Review of minibinder variants against a Lactobacillaceae carrier domain

The binder covered a largely acidic surface on a carrier domain-containing protein from Lactobacillaceae. At one end, loops presented backbone groups among aspartates and glutamates. From there the site ran along a helix bearing threonine, valine and leucine side chains.

The target sequence, possibly one domain of a larger protein, was: MMNHTLDFLKNKLLDLGIEEEEIQENSTLAELMLDSTEKVDITLAIKEEFGVTVSLDDDNLTLLKLAKIIDGGQKNE

The starting design, a 94-residue minibinder, was: QKNKRKEKRKAKRPETRRKLFLRLYDILEEKIRNFESGGDDDDDDDDDDDDDDYIKLLKKIRDLFRKIYDKIEEYLDSDEFSDFLTFLARILLN

Here is the predicted structure of the unmutated complex.
Amino acid sequence: MMNHTLDFLKNKLLDLGIEEEEIQENSTLAELMLDSTEKVDITLAIKEEFGVTVSLDDDNLTLLKLAKIIDGGQKNE
Amino acid sequence: QKNKRKEKRKAKRPETRRKLFLRLYDILEEKIRNFESGGDDDDDDDDDDDDDDYIKLLKKIRDLFRKIYDKIEEYLDSDEFSDFLTFLARILLN
Repeated sequence: MMNHTLDFLKNKLLDLGIEEEEIQENSTLAELMLDSTEKVDITLAIKEEFGVTVSLDDDNLTLLKLAKIIDGGQKNE
Repeated sequence: QKNKRKEKRKAKRPETRRKLFLRLYDILEEKIRNFESGGDDDDDDDDDDDDDDYIKLLKKIRDLFRKIYDKIEEYLDSDEFSDFLTFLARILLN
């Protein structure tokens, strides 16, 4: 479940033009140099795929932390 | 090859913003359609004004989308358009 979410995020970042070697589990949003609209685009993609809404305003988030937040939102049964 | 990475990112950003604009527009139209078709009866006069304010806001945003749509290529790199899309996402995604 976590690996699936990370794979989705990686593929979305590749679609934005980010190089594969820049995409690590511990990469922060700041290190990926995402602008505001790229963050919104990722937020929409997450909502469409996982049904959860997440904030990307915290540039210190890593991809691993983001994946945990996404997975936590799905577990609200 | 940093220059290639910067140029790839520069080429992708306008495309990303265009796609985002269209996605947000589709979401907006769906919300307006769902709101307008939610009534089974002629009960519109019975309800609170709060619902009227929300749909009025969505329709004003739709009018703005239509004006921007005609000139979207001029706005793709502007800070104002980026702020607009961010604002709309927060309204539409709640």

All structures and binding outcomes here were estimated by computation, and none was measured. Each variant was compared with the template, meaning the best design up to that point. Residues belong to the binder unless marked as the target's. At the start, the binder's first helix laid basic residues against the loops and continued along the target helix, where the third helix joined it.

The first variant combined L24F, Y75N, T86V and N94Q. Of the old residues, only T86 had a steady partner, target V40. Think of this set as a predicted upgrade to binding, and it became the template. F24 now reached target V40, and V86 kept that contact. Q94 grazed target T53, while N75 stayed off the interface. L20 gained contact with target D41 and L93 a backbone hydrogen bond to target T53, though R5 lost its salt bridge to target E22. Fuller nonpolar cover of the target valine may have helped, but no mutation was tested alone.

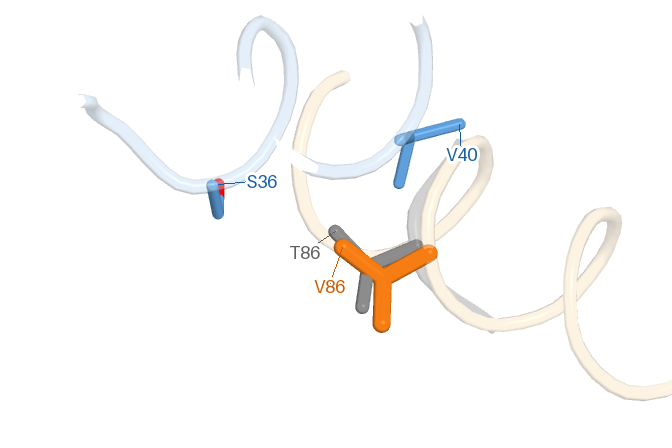
T86V is shown near target S36 and V40, with the old side chain gray, the new one orange and target residues blue. Each close-up shows one of several predicted models, with close polar atoms joined by dashes; the description keeps to bonds found in a majority of the models.

Next came F65M and L93I. F65 lay away from the interface in the second helix, while L93, in the terminal loop, rested on target T43 and L44 and made the backbone bond to target T53. For this variant, modelled binding improved, and both mutations were kept. I93 gave up the hydrogen bond but added target K47 to its packing partners. Since M65 made no contact, the fit of the branched isoleucine seemed the likelier cause.

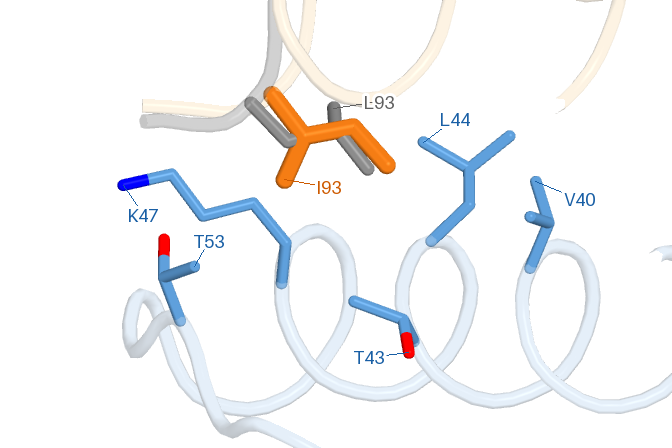
L93I is shown with target V40, T43, L44, K47 and T53.

R9K, R23V and V86I followed. R9 had touched target I18, hydrogen-bonded to the backbone of target L32 and M33, and paired with target E38. R23 had lain against target L44 and paired with target E48, and V86 had met target V40. Looking at these mutations, the predicted verdict was unfavorable, so the template stood. K9 kept the backbone bonds without the salt bridge, V23 only brushed target L44, and I86 shifted to target S36 and T37. I27 and I93 also lost packing. A new salt bridge from K19 to target D41 apparently did not repay these losses.

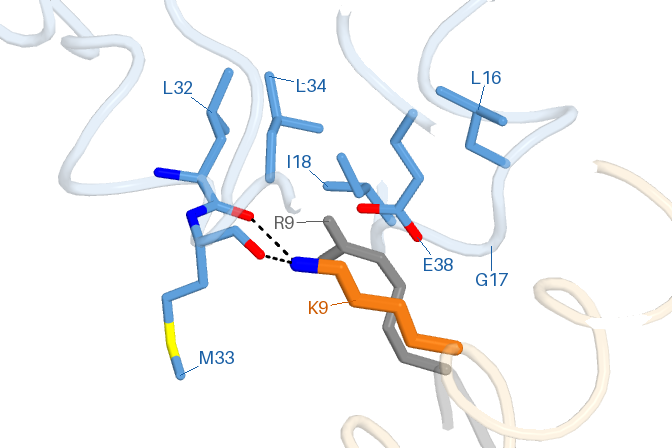
R9K is shown among target L16 to I18, L32 to L34, and E38.

Another variant joined R9L, K12S and R17M. R9 had its loop and salt-bridge contacts, K12 skimmed target D15 to G17, and R17 paired with target D35 and hydrogen-bonded to target T37. I'd call this a heavy loser for predicted binding, and it was dropped. L9 and S12 made only glancing contacts, M17 kept just its packing against target T37, and R13 lost its bond to the target M33 backbone. Leucine and methionine side chains offer neither charge nor hydrogen-bond donors, which probably mattered on this acidic patch.

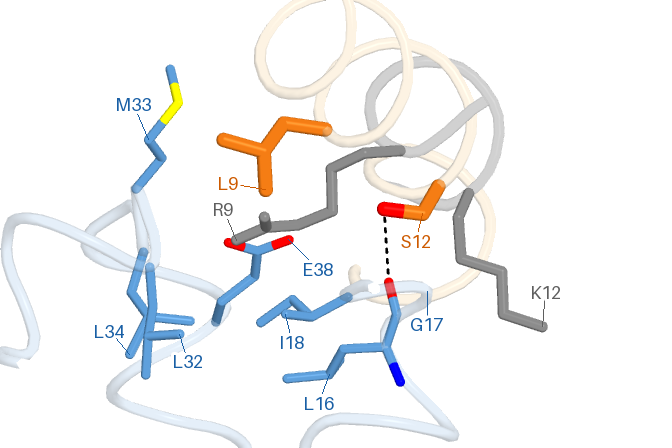
R9L and K12S are shown with target L16 to I18, L32 to L34, and E38.

R9K was then combined with R13Y, L85H and V86Y. Like R9, R13 had bonded to the target M33 backbone and target E38, and it also paired with target D35. L85 and V86 had covered target T37 and V40. Think of this combination as a large downgrade to computed binding, and it was not kept. The binder could not be placed reliably, so there were no new contacts to interpret. Lost charge and crowding by aromatic rings were both possible causes.

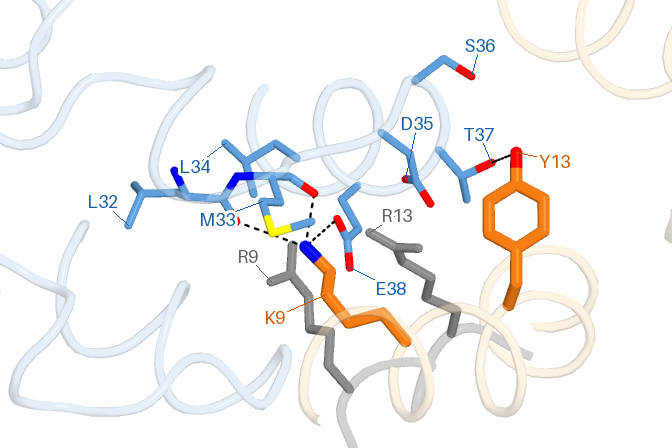
R9K and R13Y are shown beside target L32 through E38.

K6Y and R17Y replaced a lysine that brushed target M33 and the arginine that held target D35 and T37. For this variant, predicted binding deteriorated sharply, leaving the template in place. The tyrosines settled against target M33 and T37 respectively, but the salt bridge and hydrogen bond at position 17 disappeared, and R13 again lost its backbone bond. As with methionine, packing there seemed a poor substitute for arginine's polar contacts.

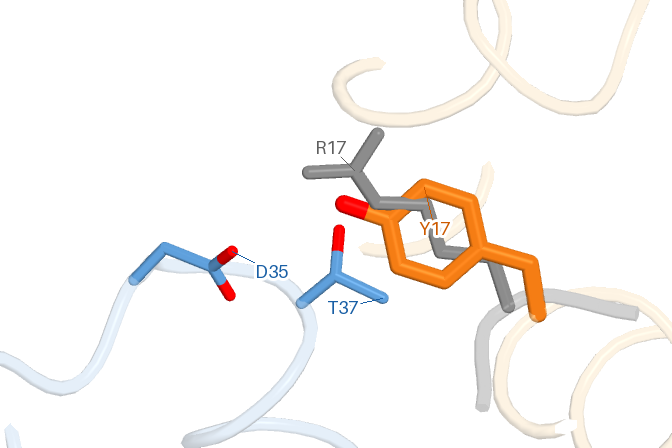
R17Y is shown with target D35 and T37.

I27V and I93V each removed one carbon from a residue touching target L44, and I93 had also reached target T43 and K47. Looking at this pair, the computed verdict was unfavorable, and the isoleucines stayed. V27 lost steady contact and V93 retained only target L44. Despite gains elsewhere, including a hydrogen bond from S82 to target S36, valine was probably too short at one or both positions.

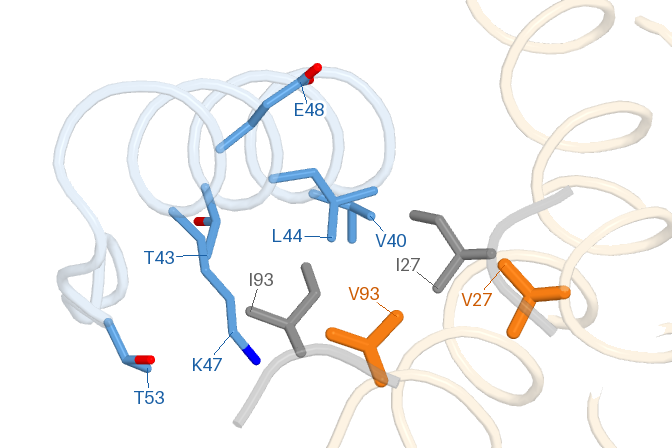
I93V and I27V are shown with target V40, T43, L44, K47, E48 and T53.

L20F and L85E changed leucines at the middle of the site, the first against target V40 and D41 and the second against target T37. I'd call the pair a loser by a wide predicted margin, and it was discarded. No dependable model of the complex emerged. The ring may have been too bulky, or the glutamate unwelcome near the target's acids, but contacts could not settle the question.

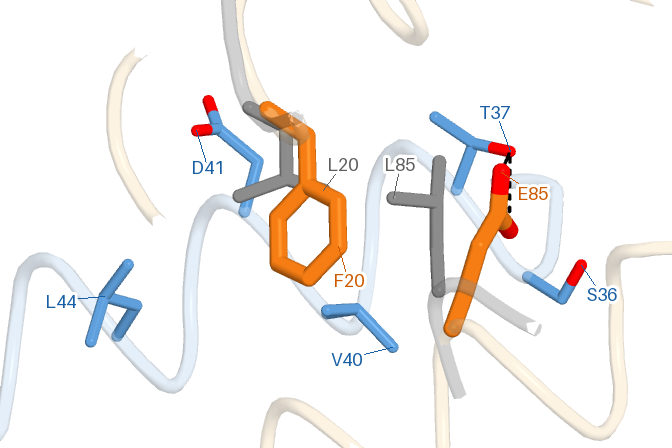
L20F and L85E are shown with target S36, T37, V40, D41 and L44.

The next variant carried K12Y, T16L, L20N and V86K. K12 had skimmed target D15 to G17, T16 had touched target L16 and D41, and L20 and V86 had shared target V40. Think of these as a major downgrade to expected binding, so none was carried forward. Y12 found no steady partner, L16 met target T37, E38 and D41, N20 bonded to the target T37 backbone, and K86 moved to target S36. Meanwhile R5, K8 and R13 lost polar contacts, suggesting that changes at the center had displaced the first helix.

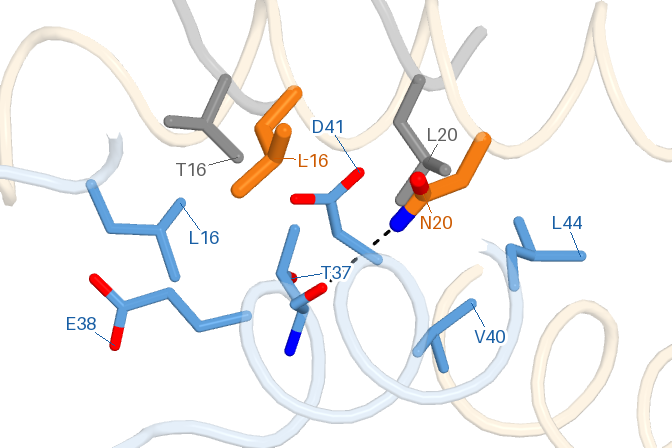
L20N and T16L are shown with target L16, T37, E38, V40, D41 and L44.

R9M, K12S, L20T and A89I altered the arginine linking the target loops to target E38, the lysine skimming target L16, and the leucine and alanine against target V40. For this variant, modelled binding deteriorated greatly, and the template stood. M9 touched target G17 and I18 but made none of arginine's polar bonds. S12 hydrogen-bonded to the target L16 backbone and T20 to target D41, while I89 took over target T43 from I93. The new bonds probably could not offset the loss of R9's network and L20's packing.

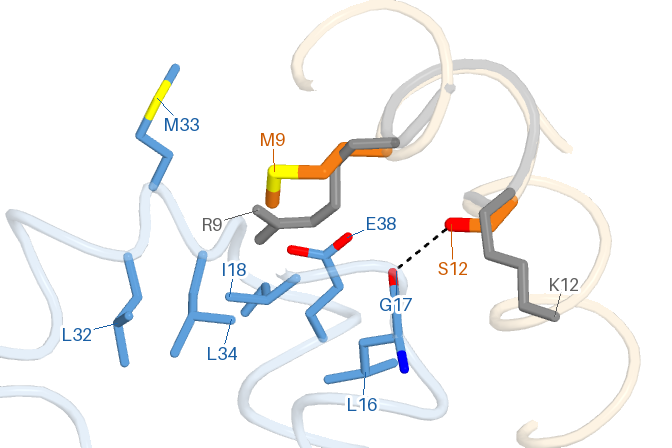
R9M and K12S are shown with target L16 to I18, L32 to L34, and E38.

K12Y, D49E and S82I came next. K12 had lightly touched target D15 to G17, S82 had grazed target S36 and T37, and D49 had no partner. Looking at this set, the predicted verdict was favorable, and it became the template. Y12 lay across target D15, L16 and G17, I82 rested on target T37, and E49 stayed clear. Larger side chains plausibly turned loose edges into useful packing. The same tyrosine had found no partner alongside T16L, L20N and V86K, so its fit appeared to depend on its neighbors.

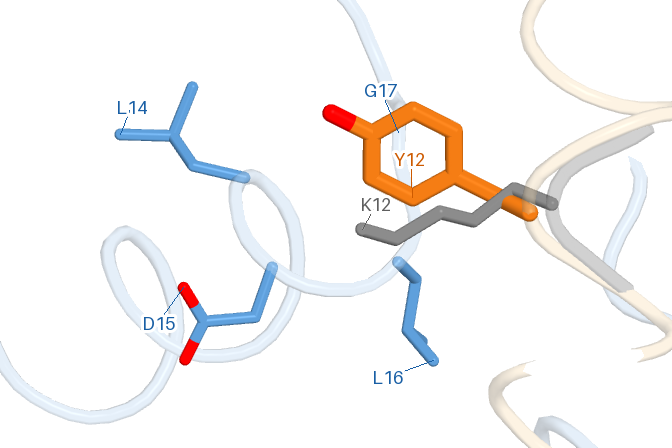
K12Y is shown with target L14, D15, L16 and G17.

K6D, D48E and D70G changed residues with no lasting hold on the target in this template. I'd call them neutral for predicted binding, and they were not adopted. None of the replacements engaged the target either, which probably explained why even a charge reversal was tolerated.

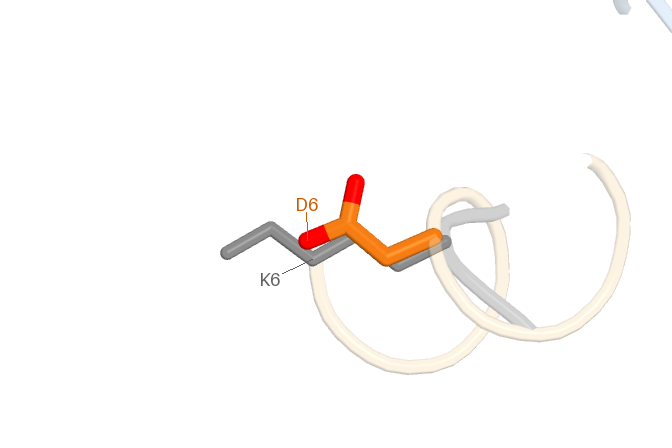
K6D is shown with no target residue near enough to draw.

R9K, Y12L, R17E and I27L ran along the first helix. The old residues had engaged the target loops and target E38 through R9, target D15 to G17 through Y12, target D35 and T37 through R17, and target L44 through I27. Think of this as a steep predicted downgrade, and the template was retained. K9 kept its bonds to target M33 and E38 but lost target L32. The other replacements made only faint contact, and R13 lost its backbone bond. Placing glutamate near target D35 likely added repulsion to the weaker packing.

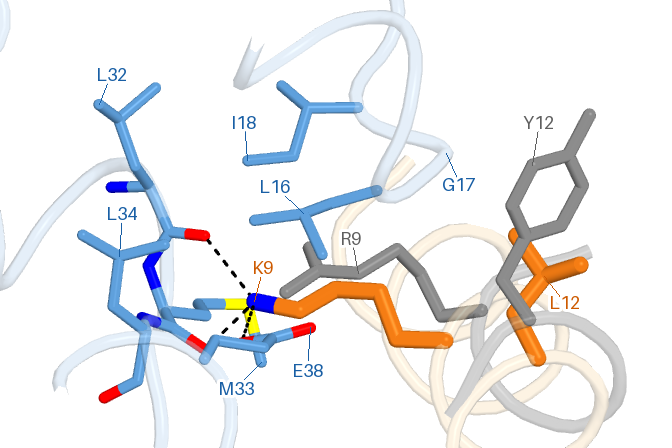
R9K and Y12L are shown with target L16 to I18, L32 to L34, and E38.

K8E, Y12R, F35I and L57T were tried together. K8 had touched target G17 and paired with target E19, Y12 had covered target D15 to G17, and F35 and L57 were outside the interface. For this variant, computed binding deteriorated, and it was set aside. E8 disengaged, R12 kept target L16 and G17 but not D15, and R5 lost its salt bridge to target E22. Reversing the charge beside target E19 was a plausible cause, although losing the ring or disturbing the fold could have contributed.

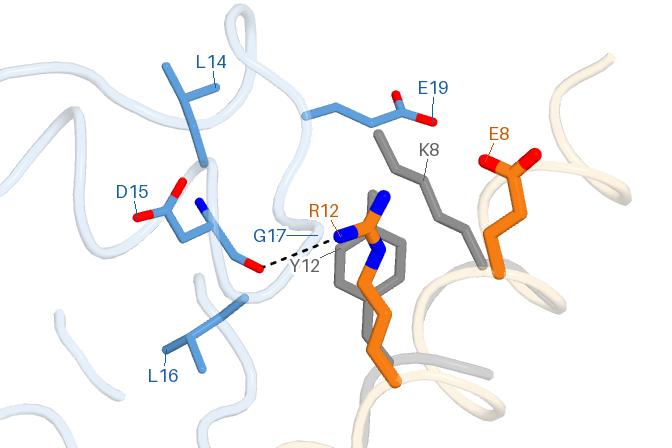
Y12R and K8E are shown with target L14 to G17 and E19.

L20H, I27F and A89G changed residues facing the target helix. L20 had met target T37, V40 and D41, I27 target L44, and A89 target V40. Looking at these mutations, the modelled verdict was strongly unfavorable, and none was kept. H20 hydrogen-bonded to target D41 but left target V40, which G89 scarcely reached. F27 touched target L44 and E48, and R23 paired with target D41 while nearing the like charge of target K12. K8, Y12 and R13 lost some packing. Thinner cover of the target valine and a shifted helix may both have hurt.

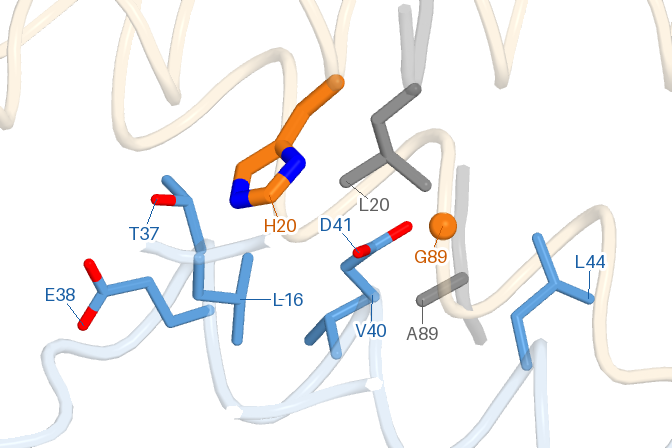
L20H and A89G are shown with target L16, T37, E38, V40, D41 and L44.

Y12K, F24L, E49D and V86T restored starting residues. Y12 had covered target D15 to G17 and F24 target V40, while V86 by now only brushed target S36 and V40, and E49 had no partner. I'd call this a loser for expected binding, so the template stood. K12 held only target L16, L24 merely grazed target L44, and I93 lost target T43. Contacts at positions 49 and 86 were unchanged, which pointed to one or both aromatic rings as the likely difference.

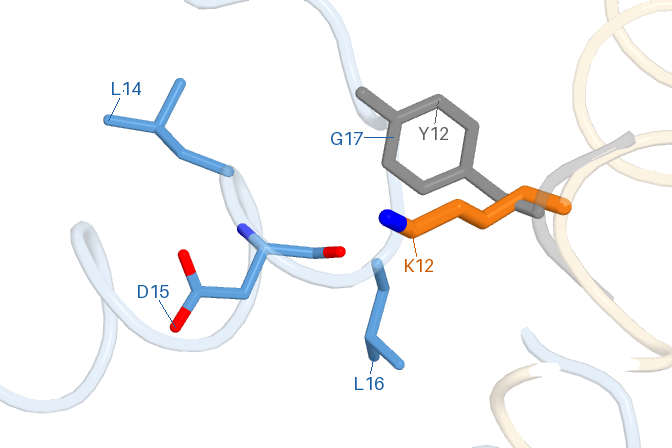
Y12K is shown with target L14, D15, L16 and G17.

L20K, I27F and I93N replaced the leucine on target T37, V40 and D41 and the isoleucines around target L44. Think of this set as a severe downgrade to predicted binding, and it was dropped. The binder's position was too uncertain to assign contacts. Putting charged and polar groups where nonpolar side chains had packed was a reasonable suspect, since burying them means stripping away water.

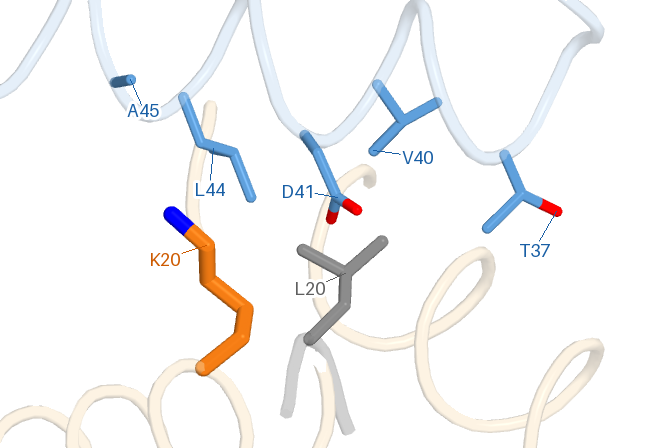
L20K is shown with target T37, V40, D41, L44 and A45.

K19R and E29D changed first-helix residues that had no steady partners on the target. For this variant, predicted binding persisted about unchanged, and the template was kept. R19 formed a salt bridge with target D41 but also approached the positive target K12, while D29 made no contact. The attraction and repulsion may have cancelled.

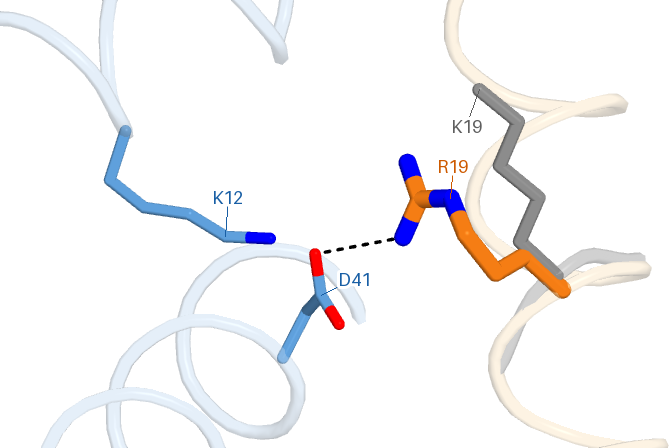
K19R is shown with target K12 and D41.

The best design overall was the template established by K12Y, D49E and S82I, which also carried L24F, F65M, Y75N, T86V, L93I and N94Q. It was predicted to bind far better than the start, with a confidently modelled interface.

Its sequence was: QKNKRKEKRKAYRPETRRKLFLRFYDILEEKIRNFESGGDDDDDDDDDEDDDDYIKLLKKIRDLMRKIYDKIEENLDSDEFIDFLVFLARILIQ

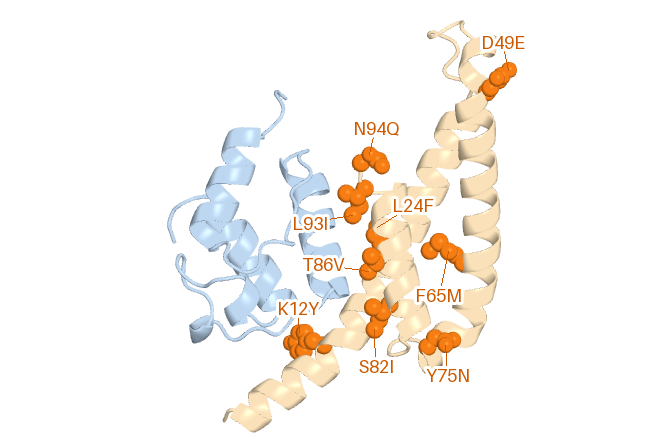
The final complex is shown with the target pale blue, the binder pale orange and side chains that differ from the start as orange spheres.

The predictions favored positive side chains at the acidic end of the site. R5 and K8 served target E19, E21 and E22, while R9, R13 and R17 combined salt bridges to target D35 or E38 with hydrogen bonds to the loop backbone or target T37. Arginine suits this job because its broad charged group can reach several acceptors at once. Every variant replacing R9, R13 or R17 fared worse, even with lysine at position 9, though always alongside other mutations. Nearby, the models favored tyrosine at position 12 over target D15 to G17, with the small T16 retained.

Along the target helix, they favored closely fitted nonpolar residues: L20, F24 and A89 around target V40, I82 and L85 on target T37, and I27 and I93 around target L44. They argued against acidic residues at positions 8, 17 and 85, polar or aromatic replacements for L20, and shortening the isoleucines at 27 and 93. New hydrogen bonds or salt bridges did not rescue predicted binding when the existing arginine network or nonpolar packing was lost.